# Nanobody Variants Against a Bacterial HNH Endonuclease

The target was an HNH endonuclease from Bacteria, and the binder was a nanobody. Each chain is numbered sequentially as shown.

Target sequence: MPIRAENRYFYPIDWPQLSRTIRFKRAKGRCETCGRRHLARVRVLPDGRWIDLAVGDAWRDRRGRHSAWPDIIEVSRGKISVVVLACCHRDRDPVNNHISNLAAWCQWCNLDADRPSQRRRAGMTIKMRRSIGDLFSGPYRRW

Starting nanobody: QVQLQESGGGLVQAGGSLRLSCAASGNILLVRSRGWYRQAPGKEREFVAAIDSDGRTFYADSVKGRFTISRDNAKNTVYLQMNSLKPEDTAVYYCASATGEYWGQGTQVTVSS

Co-folded model of the target and the binder:
């Protein structure tokens, strides 16, 4: 997932490597909440149930637990999507890059984590950006 | 790449029994989980029963207690044992993969009163 331009200053210079480590070494290519595999094609129903089209072993709920089989009308309303894992901040604060605050989440679980509120671009965020925004000659890059 | 073939349909009197079979050939890993759907004339296709790769079974309310789904992994075949059949069970029965991507051609079940 591309980093939004206004948040780029908060990400460490090694973010691509850190993100890859979290998503593929720690999480082994699976969403850490629901288990969906990176780049898998899945059919997702309006109620959040899903099935992996390559494995086809069981219908699962939003959290990856076994769920009831849908009827044919429910399947027909499902949409096929490709799972994309992102390295996300659990507390939704891009400054906190401790590995315990990082999660490998699919797009559905990432969106669900934002549901209580949208993150605000507050003055605090601007102040934090300036505190970690580096000189161009420093160990960090702006991007 | 996968073929599903139903068999075992036919004509039976109300109260009778039939056993349907769904044999799989080709890349059977894509169809380890299978389900049965049925379609009566003029009606929409509806879910009947399913068995997943872990052996969990699922049944529509209209067939619970009368139908039993099972699997024989050695023959790559899923069975639907239909007991206490009613005229309302008359339909073409289809075997399908869990994903909805693979379907058999269907087998007719007719229950006479």
């Amino acid at each position: 997932m591309p980093i939004r331009a206004e948040n780029r200053y908060f990400y460490p210079i090694d973010w691509p490597q850190l993100s890859r480590t979290i998503r593929f070494k720690r999480a082994k290519g699976r969403c850490e909440t629901c288990g969906r595999r990176h780049l898998a094609r899945v059919r997702v129903l309006p109620d959040g149930r899903w099935i992996d089209l390559a494995v086809g072993d069981a219908w699962r709920d939003r959290r990856g637990r076994h769920s009831a089989w849908p009827d044919i009308i429910e399947v027909s309303r499902g949409k096929i999507s490709v799972v994309v894992l992102a390295c996300c901040h659990r507390d939704r604060d891009p400054v906190n890059n401790h590995i315990s605050n990082l999660a490998a989440w699919c797009q559905w679980c990432n969106l669900d984590a934002d549901r209580p509120s949208q993150r605000r671009r507050a003055g605090m965020t601007i102040k934090m950006r300036r505190s970690i925004g580096d000189l161009f000659s420093g160990p960090y890059r702006r991007w | 790449q996968v073929q599903l073939q139903e068999s075992g349909g036919g004509l039976v009197q109300a109260g009778g029994s039939l056993r349907l079979s769904c044999a799989a050939s080709g890349n059977i890993l894509l169809v380890r989980s299978r389900g049965w759907y049925r379609q009566a004339p003029g009606k929409e296709r509806e879910f009947v029963a399913a068995i997943d790769s872990d052996g969990r079974t699922f049944y529509a309310d209209s067939v619970k207690g009368r139908f039993t789904i099972s699997r024989d992994n050695a023959k790559n075949t899923v069975y639907l044992q239909m007991n206490s059949l009613k005229p309302e069970d008359t339909a073409v029965y289809y075997c399908a993969s869990a994903t909805g991507e693979y379907w058999g051609q269907g087998t007719q079940v007719t229950v006479s009163s």

Every structure and every binding change reported here was computed by a model that judged predicted interfaces; none was measured.

## 1. S53T/F58V

Applied to the starting design, S53T/F58V was predicted to disfavor binding, by a plain margin. Both positions lie in CDR2. In the starting design, the binder's S53 packed against the target's D57, and its F58 lay against the target's W69. Neither new side chain could be placed reliably, so their contacts are unknown. Valine lacks the aromatic ring that phenylalanine offered to W69, which may have contributed, but the two edits were not separated. The starting design remained the best so far.

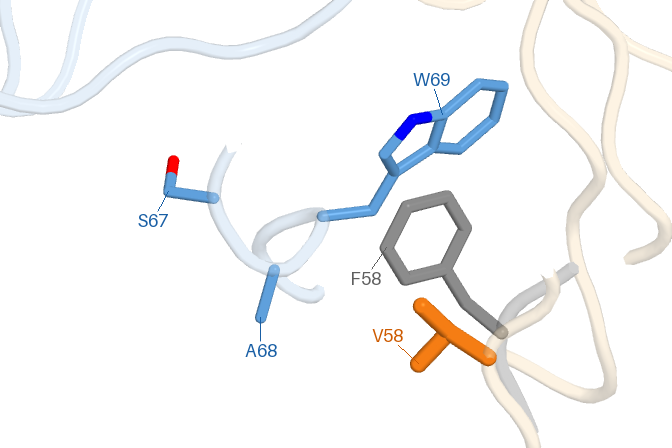
Close-up of F58V, with the old side chain in gray, the new one in orange, and target residues S67, A68 and W69 in blue. Dashes in these pictures mark polar contacts in a single prediction; some don't hold up in repeat predictions, and the text doesn't count them.

## 2. A98L

What the A98L variant was predicted to do to binding, relative to the best design so far, was reduce it sharply. A98 sits in CDR3, where its backbone hydrogen-bonded to the target's W59 and its small side chain packed on the target's W69. The model gave no trustworthy position for L98. As this was a single edit, the loss belongs to it. Leucine is much bulkier than alanine, and the likely problem was crowding against W69. The edit was not carried forward.

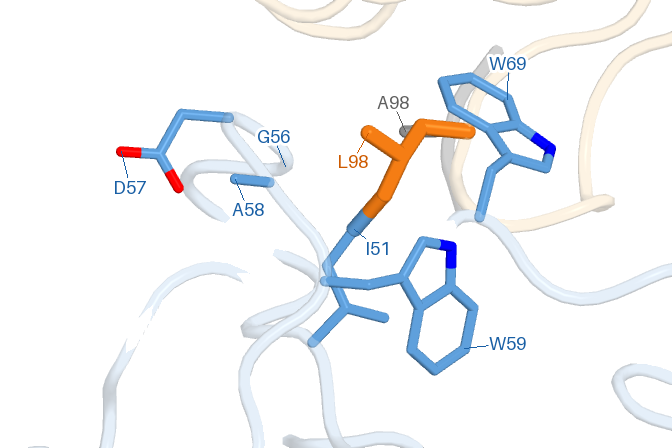
Close-up of A98L with target residues I51, G56, D57, A58, W59 and W69.

## 3. R56N/A98I

The predicted binding call for R56N/A98I against the target was a loss of plain size. In the best design so far, R56 of CDR2 hydrogen-bonded to the target's H66 and packed on it, while A98 of CDR3 held W59 through its backbone and rested on W69. The modelled placements of N56 and I98 were too uncertain to read. Isoleucine, like leucine, is larger than alanine, so crowding at position 98 is again a reasonable inference. The share due to R56N cannot be told from this pair. The starting design was kept.

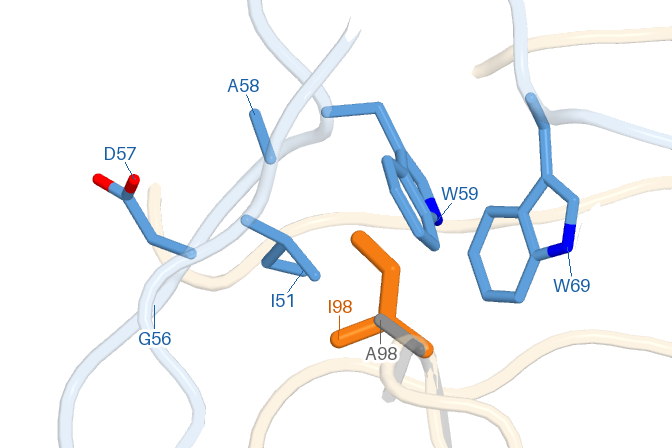
Close-up of A98I with target residues I51, G56, D57, A58, W59 and W69.

## 4. A50L

For the A50L variant, the predicted binding affinity declined by a large margin. A50, in CDR2, packed on the target's W69 in the best design so far. Where L50 would sit was not resolved with any confidence. This edit also stood alone, so the decline can be assigned to it. The added bulk of leucine probably did not fit beside the large W69 side chain. A50 was retained.

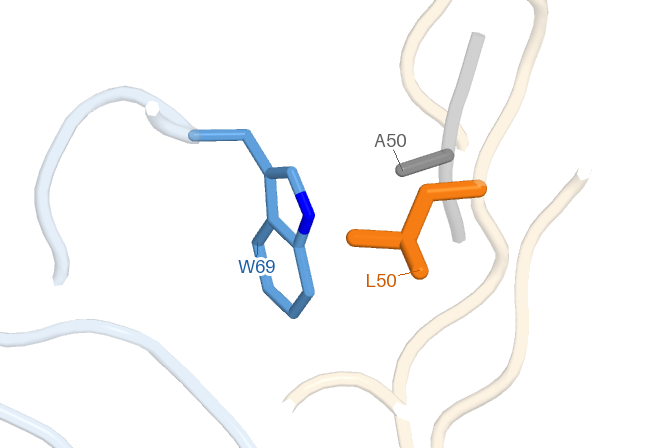
Close-up of A50L with target residue W69.

## 5. S33K

Applied to the best design so far, S33K was predicted to disfavor binding, again plainly. S33 is a CDR1 residue whose side chain hydrogen-bonded to the backbone of the target's D57 and packed on D57 and W69. No dependable contacts were predicted for K33. Lysine's positive charge might have been expected to suit the acidic D57, yet the variant still lost ground. A likely reason is size, since lysine is far longer than serine. S33 stayed in place.

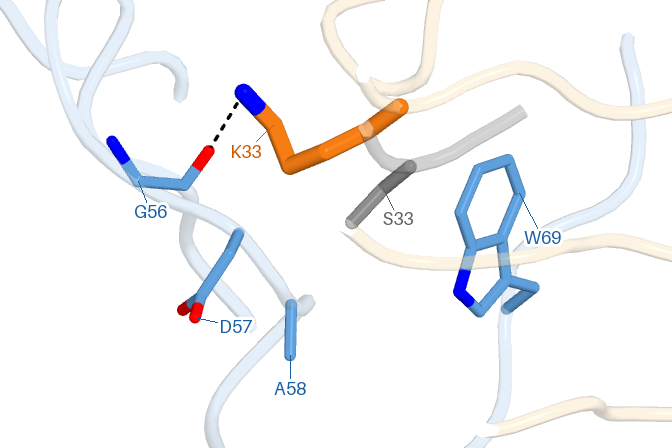
Close-up of S33K with target residues G56, D57, A58 and W69.

## 6. R56I/F58L

What the R56I/F58L variant was predicted to do to binding, relative to the best design so far, was reduce it, to a plain degree. Both edits fell in CDR2. R56 had supplied a hydrogen bond and packing to the target's H66, and F58 had packed on the target's W69. The new side chains had no reliable modelled position. Isoleucine cannot make a side-chain hydrogen bond and leucine has no aromatic ring, so either change could have cost something; the pair does not show which. Neither edit was adopted.

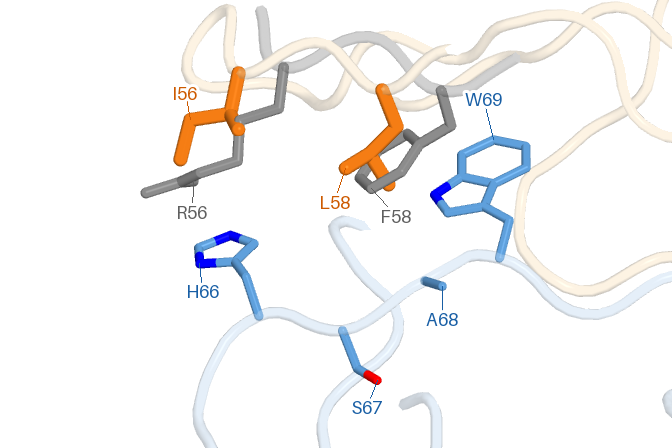
Close-up of R56I and F58L with target residues H66, S67, A68 and W69.

## 7. G35R/D52E

The predicted binding call for G35R/D52E against the target was a large loss. G35, in CDR1, made only slight contact with the target's W69, and D52, in CDR2, lightly touched the target's D57, A58 and H66. Neither R35 nor E52 was placed with confidence. G35R was the more drastic change, putting a long, charged side chain where there had been none, whereas D52E kept the negative charge. That makes G35R the likelier source of trouble, though this variant alone could not prove it. The starting design carried on.

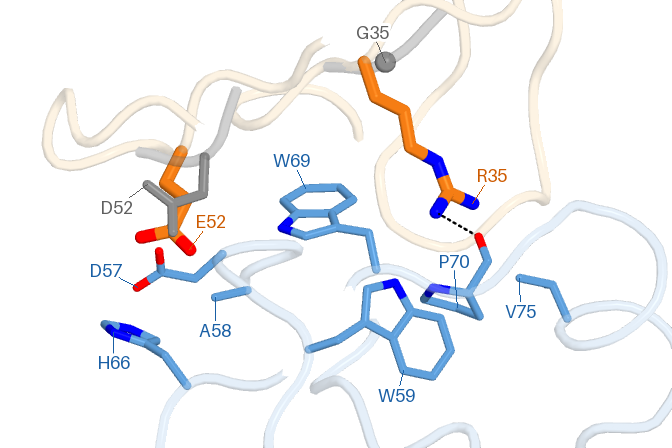
Close-up of G35R and D52E with target residues D57, A58, W59, H66, W69, P70 and V75.

## 8. A98V/T99F

For the A98V/T99F variant, the predicted binding affinity declined by a large margin. These neighbors sit in CDR3. A98 packed on the target's W69, with its backbone bonded to W59; T99 packed on the target's I51 and L53, with its backbone bonded to R43. The predicted positions of V98 and F99 could not be trusted. Both replacements are larger than the originals, so lack of room is a plausible cause, but the damage cannot be divided between them. Both original residues were kept.

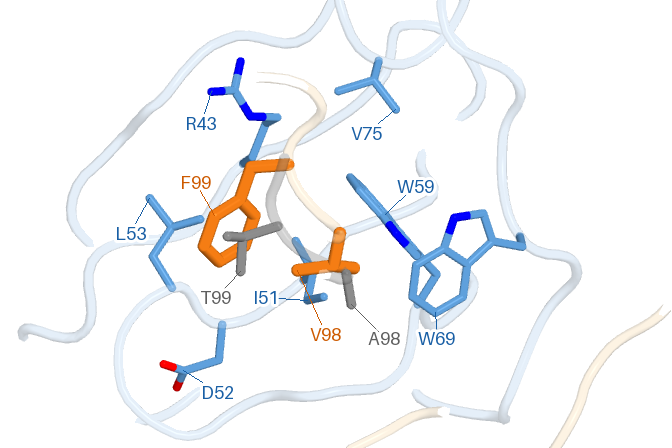
Close-up of A98V and T99F with target residues R43, I51, D52, L53, W59, W69 and V75.

## 9. L30E

Applied to the best design so far, L30E was predicted to be binding-neutral. L30, in CDR1, had only brushed the target's A54. E30 was equally peripheral, lightly touching the target's L53 and A54. Elsewhere, the binder's Y37 gained a hydrogen bond to the target's W69, without a net predicted benefit. A leucine-to-glutamate change is chemically large, so its small effect probably reflects how little this position contributed. The edit was not carried forward.

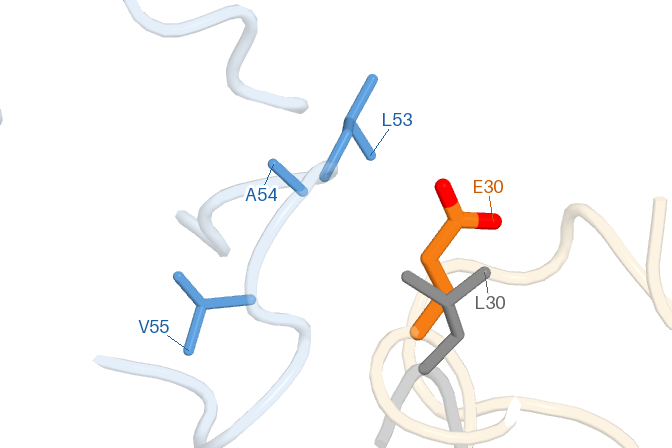
Close-up of L30E with target residues L53, A54 and V55.

## 10. S33Y/T99Y

What the S33Y/T99Y variant was predicted to do to binding, relative to the best design so far, was reduce it sharply. S33 of CDR1 had bonded to the backbone of the target's D57 and packed on D57 and W69. T99 of CDR3 had packed on the target's I51 and L53, with a backbone hydrogen bond to R43. Neither tyrosine received a credible placement. Two small residues became large aromatic ones, and steric crowding is the simplest inference, though the edits were not tested apart. The starting design still stood.

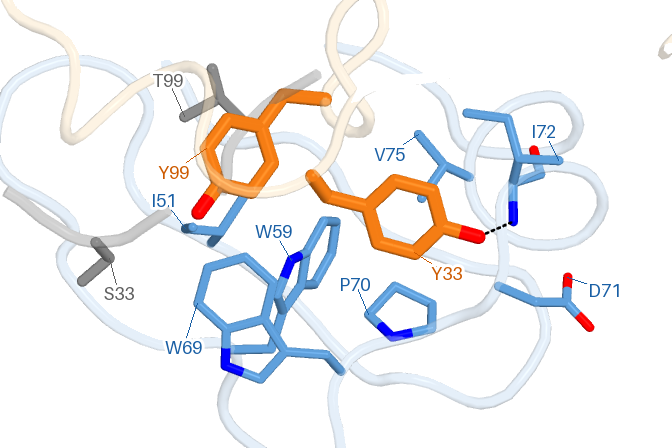
Close-up of S33Y and T99Y with target residues I51, W59, W69, P70, D71, I72 and V75.

## 11. R56T

The predicted binding call for R56T against the target was a large gain. R56, in CDR2, had hydrogen-bonded to the target's H66 and packed on it; T56 only grazed H66. The improvement therefore did not come from stronger contact at the edited position. Other binder residues gained instead: Y37 packed on the target's W69, R45 packed on I72, and the backbone of F47 hydrogen-bonded to D71. S33 lost its packing on W69. Threonine is shorter than arginine and uncharged, which may have let the rest of the interface settle better. R56T was carried forward, making this the new best design.

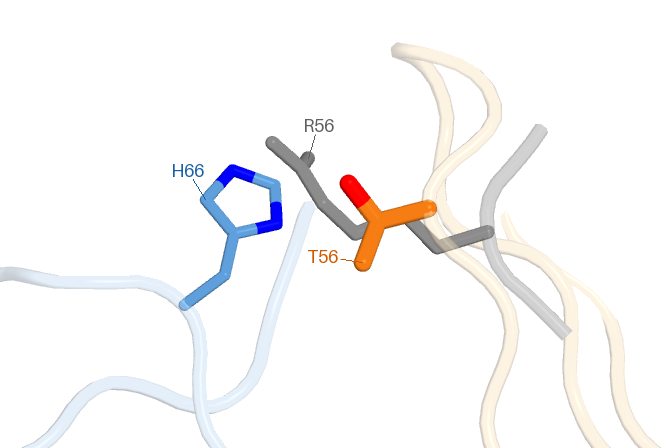
Close-up of R56T with target residue H66.

## 12. R34S/D52E

For the R34S/D52E variant, the predicted binding affinity declined by a large margin. R34, in CDR1, lightly touched the target's W69, and S34 did the same. In the best design so far, D52 of CDR2 packed on the target's A58 and H66 and hydrogen-bonded to H66 and W69. E52 kept both hydrogen bonds and the A58 packing, but packed on W69 in place of H66. Elsewhere, Y37 lost its packing on W69, and F58 lost its packing on H66. Those losses fit a decline, but the contacts do not fully explain its size or show which edit was responsible. Neither edit was kept.

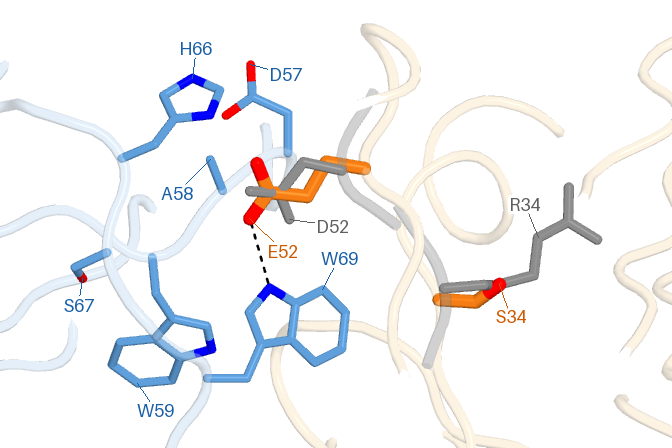
Close-up of R34S and D52E with target residues D57, A58, W59, H66, S67 and W69.

## 13. L29F/D52E

Applied to the best design so far, L29F/D52E was predicted to favor binding, by a plain margin. L29, in CDR1, had only skimmed the target's V55, whereas F29 packed on it. E52 made the same contacts as in the R34S/D52E variant: packing on A58 and W69, with hydrogen bonds to H66 and W69. Nearby, R32 gained a hydrogen bond to the backbone of the target's V55 and a salt bridge with D57, and S33 regained packing on W69. Phenylalanine's larger nonpolar surface suits V55, a likely part of the gain, although L29F was not tested alone. Both edits were carried forward.

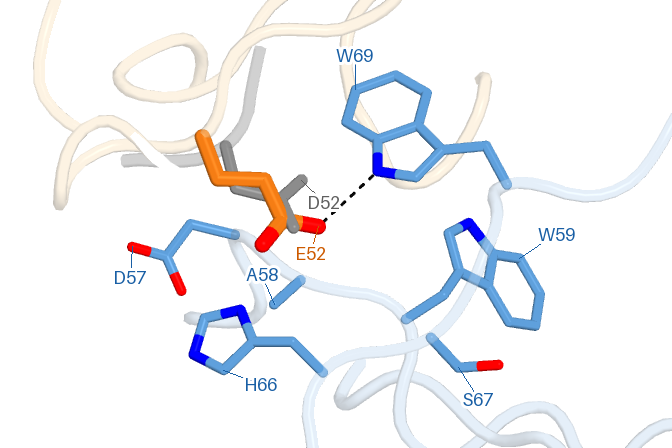
Close-up of D52E with target residues D57, A58, W59, H66, S67 and W69.

## 14. A98T/T99L

What the A98T/T99L variant was predicted to do to binding, relative to the best design so far, was reduce it, plainly though not drastically. In CDR3, A98 had packed on the target's D57 and W69. T98 packed on I51 and W69 and added a side-chain hydrogen bond to the backbone of G56, while the backbone bond to W59 persisted. L99 packed on the target's I51 and L53, just as T99 had. S33 also gained a hydrogen bond to D57. Against this, Y37 and R45 both lost their packing on the target's I72. That lost nonpolar contact may have mattered, but the contacts as a whole do not clearly account for the result. The edits were dropped.

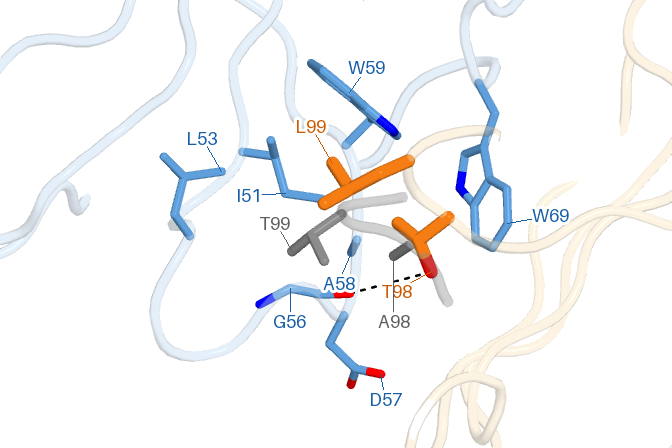
Close-up of A98T and T99L with target residues I51, L53, G56, D57, A58, W59 and W69.

## 15. I28T/G100F

The predicted binding call for I28T/G100F against the target was a gain of plain size. Position 28, in CDR1, had no steady contact with the target before or after the edit. At position 100, in CDR3, glycine had likewise made none, but F100 packed on the target's I72 and V75. This came despite losses elsewhere: the R32 salt bridge with D57, the Y37 packing on I72 and the S53 hydrogen bond to D57. The new aromatic, nonpolar contact with two nonpolar residues probably outweighed them, though the edits were not separated. Both were carried forward.

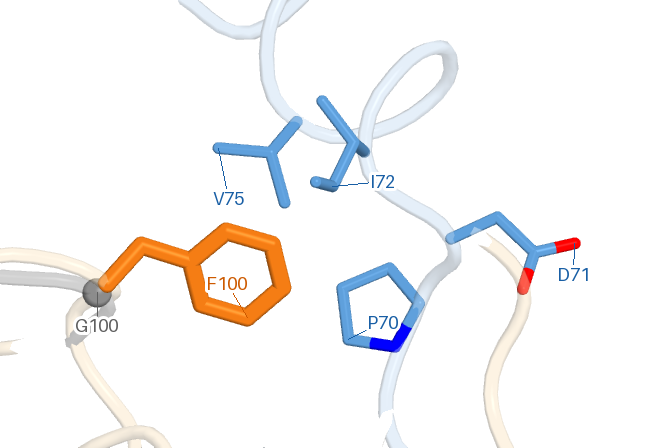
Close-up of G100F with target residues P70, D71, I72 and V75.

## 16. S53G/D54P

For the S53G/D54P variant, the predicted binding affinity declined, by a plain margin. Both positions are in CDR2. S53 had lightly touched the target's D57, and G53 still did. D54 had grazed the target's H66, a contact P54 did not keep. R32 also lost its hydrogen bond to the backbone of the target's V55. Glycine loosens a backbone and proline stiffens it, so an altered loop shape is one possible cause, but the contacts do not settle the matter. Neither edit was adopted.

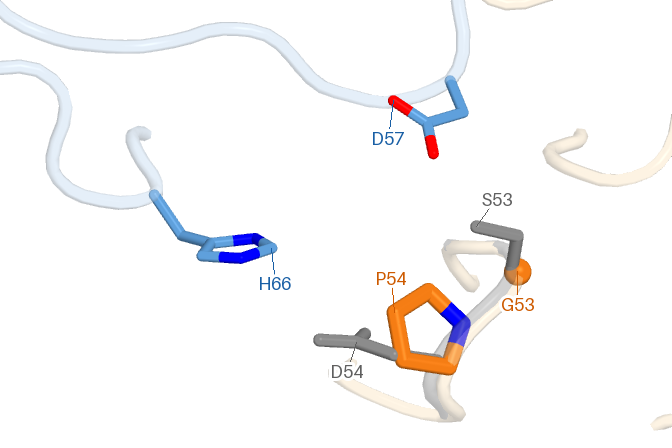
Close-up of S53G and D54P with target residues D57 and H66.

## Overall best design

The best design overall was the I28T/G100F variant, which also carried R56T, L29F and D52E from earlier rounds. Its binding was predicted to be far better than that of the starting design, and its modelled interface was confident.

Final nanobody: QVQLQESGGGLVQAGGSLRLSCAASGNTFLVRSRGWYRQAPGKEREFVAAIESDGTTFYADSVKGRFTISRDNAKNTVYLQMNSLKPEDTAVYYCASATFEYWGQGTQVTVSS

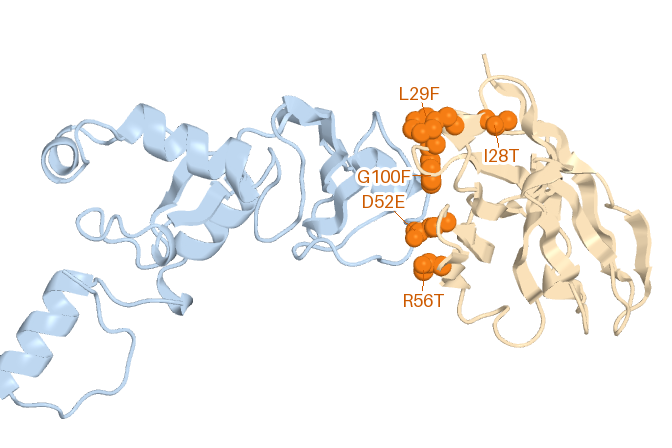
The whole final complex, with the target in pale blue, the binder in pale orange, and side chains that differ from the start shown as orange spheres.

## What this target wants from a binder

The predictions favored an interface built around the target's W69, with small binder side chains close to it. Position 50 called for alanine, since leucine alone was costly. Position 98 also favored alanine: leucine alone was strongly disfavored, and isoleucine, valine and threonine all appeared in losing pairs. At position 33, serine suited the D57 backbone and W69, while lysine, and tyrosine in a pair, fared worse.

Nonpolar patches farther out favored aromatic side chains. F100 against I72 and V75, and F29 against V55, both came with predicted gains, although each had a partner edit. F58 is best kept, with the caution that valine and leucine were tried there only in pairs. The framework residues F47, R45 and W103 supported the same surface, touching W69, I72 or both stretches between them, but were never varied.

At position 56, threonine was clearly favored over arginine, showing that giving up a direct contact can be worthwhile. Asparagine and isoleucine there remain unresolved because of their partners. Glutamate at position 52 was compatible with the best design, but its own effect is uncertain, as it also appeared in two strongly losing pairs.

The predictions advise against bulk at positions 33, 50 and 98, and, less certainly, against replacing T99 or placing arginine at position 35. Changes at positions 34, 53 and 54 also accompanied losses, without isolated tests. Whether the final design truly binds remains unknown.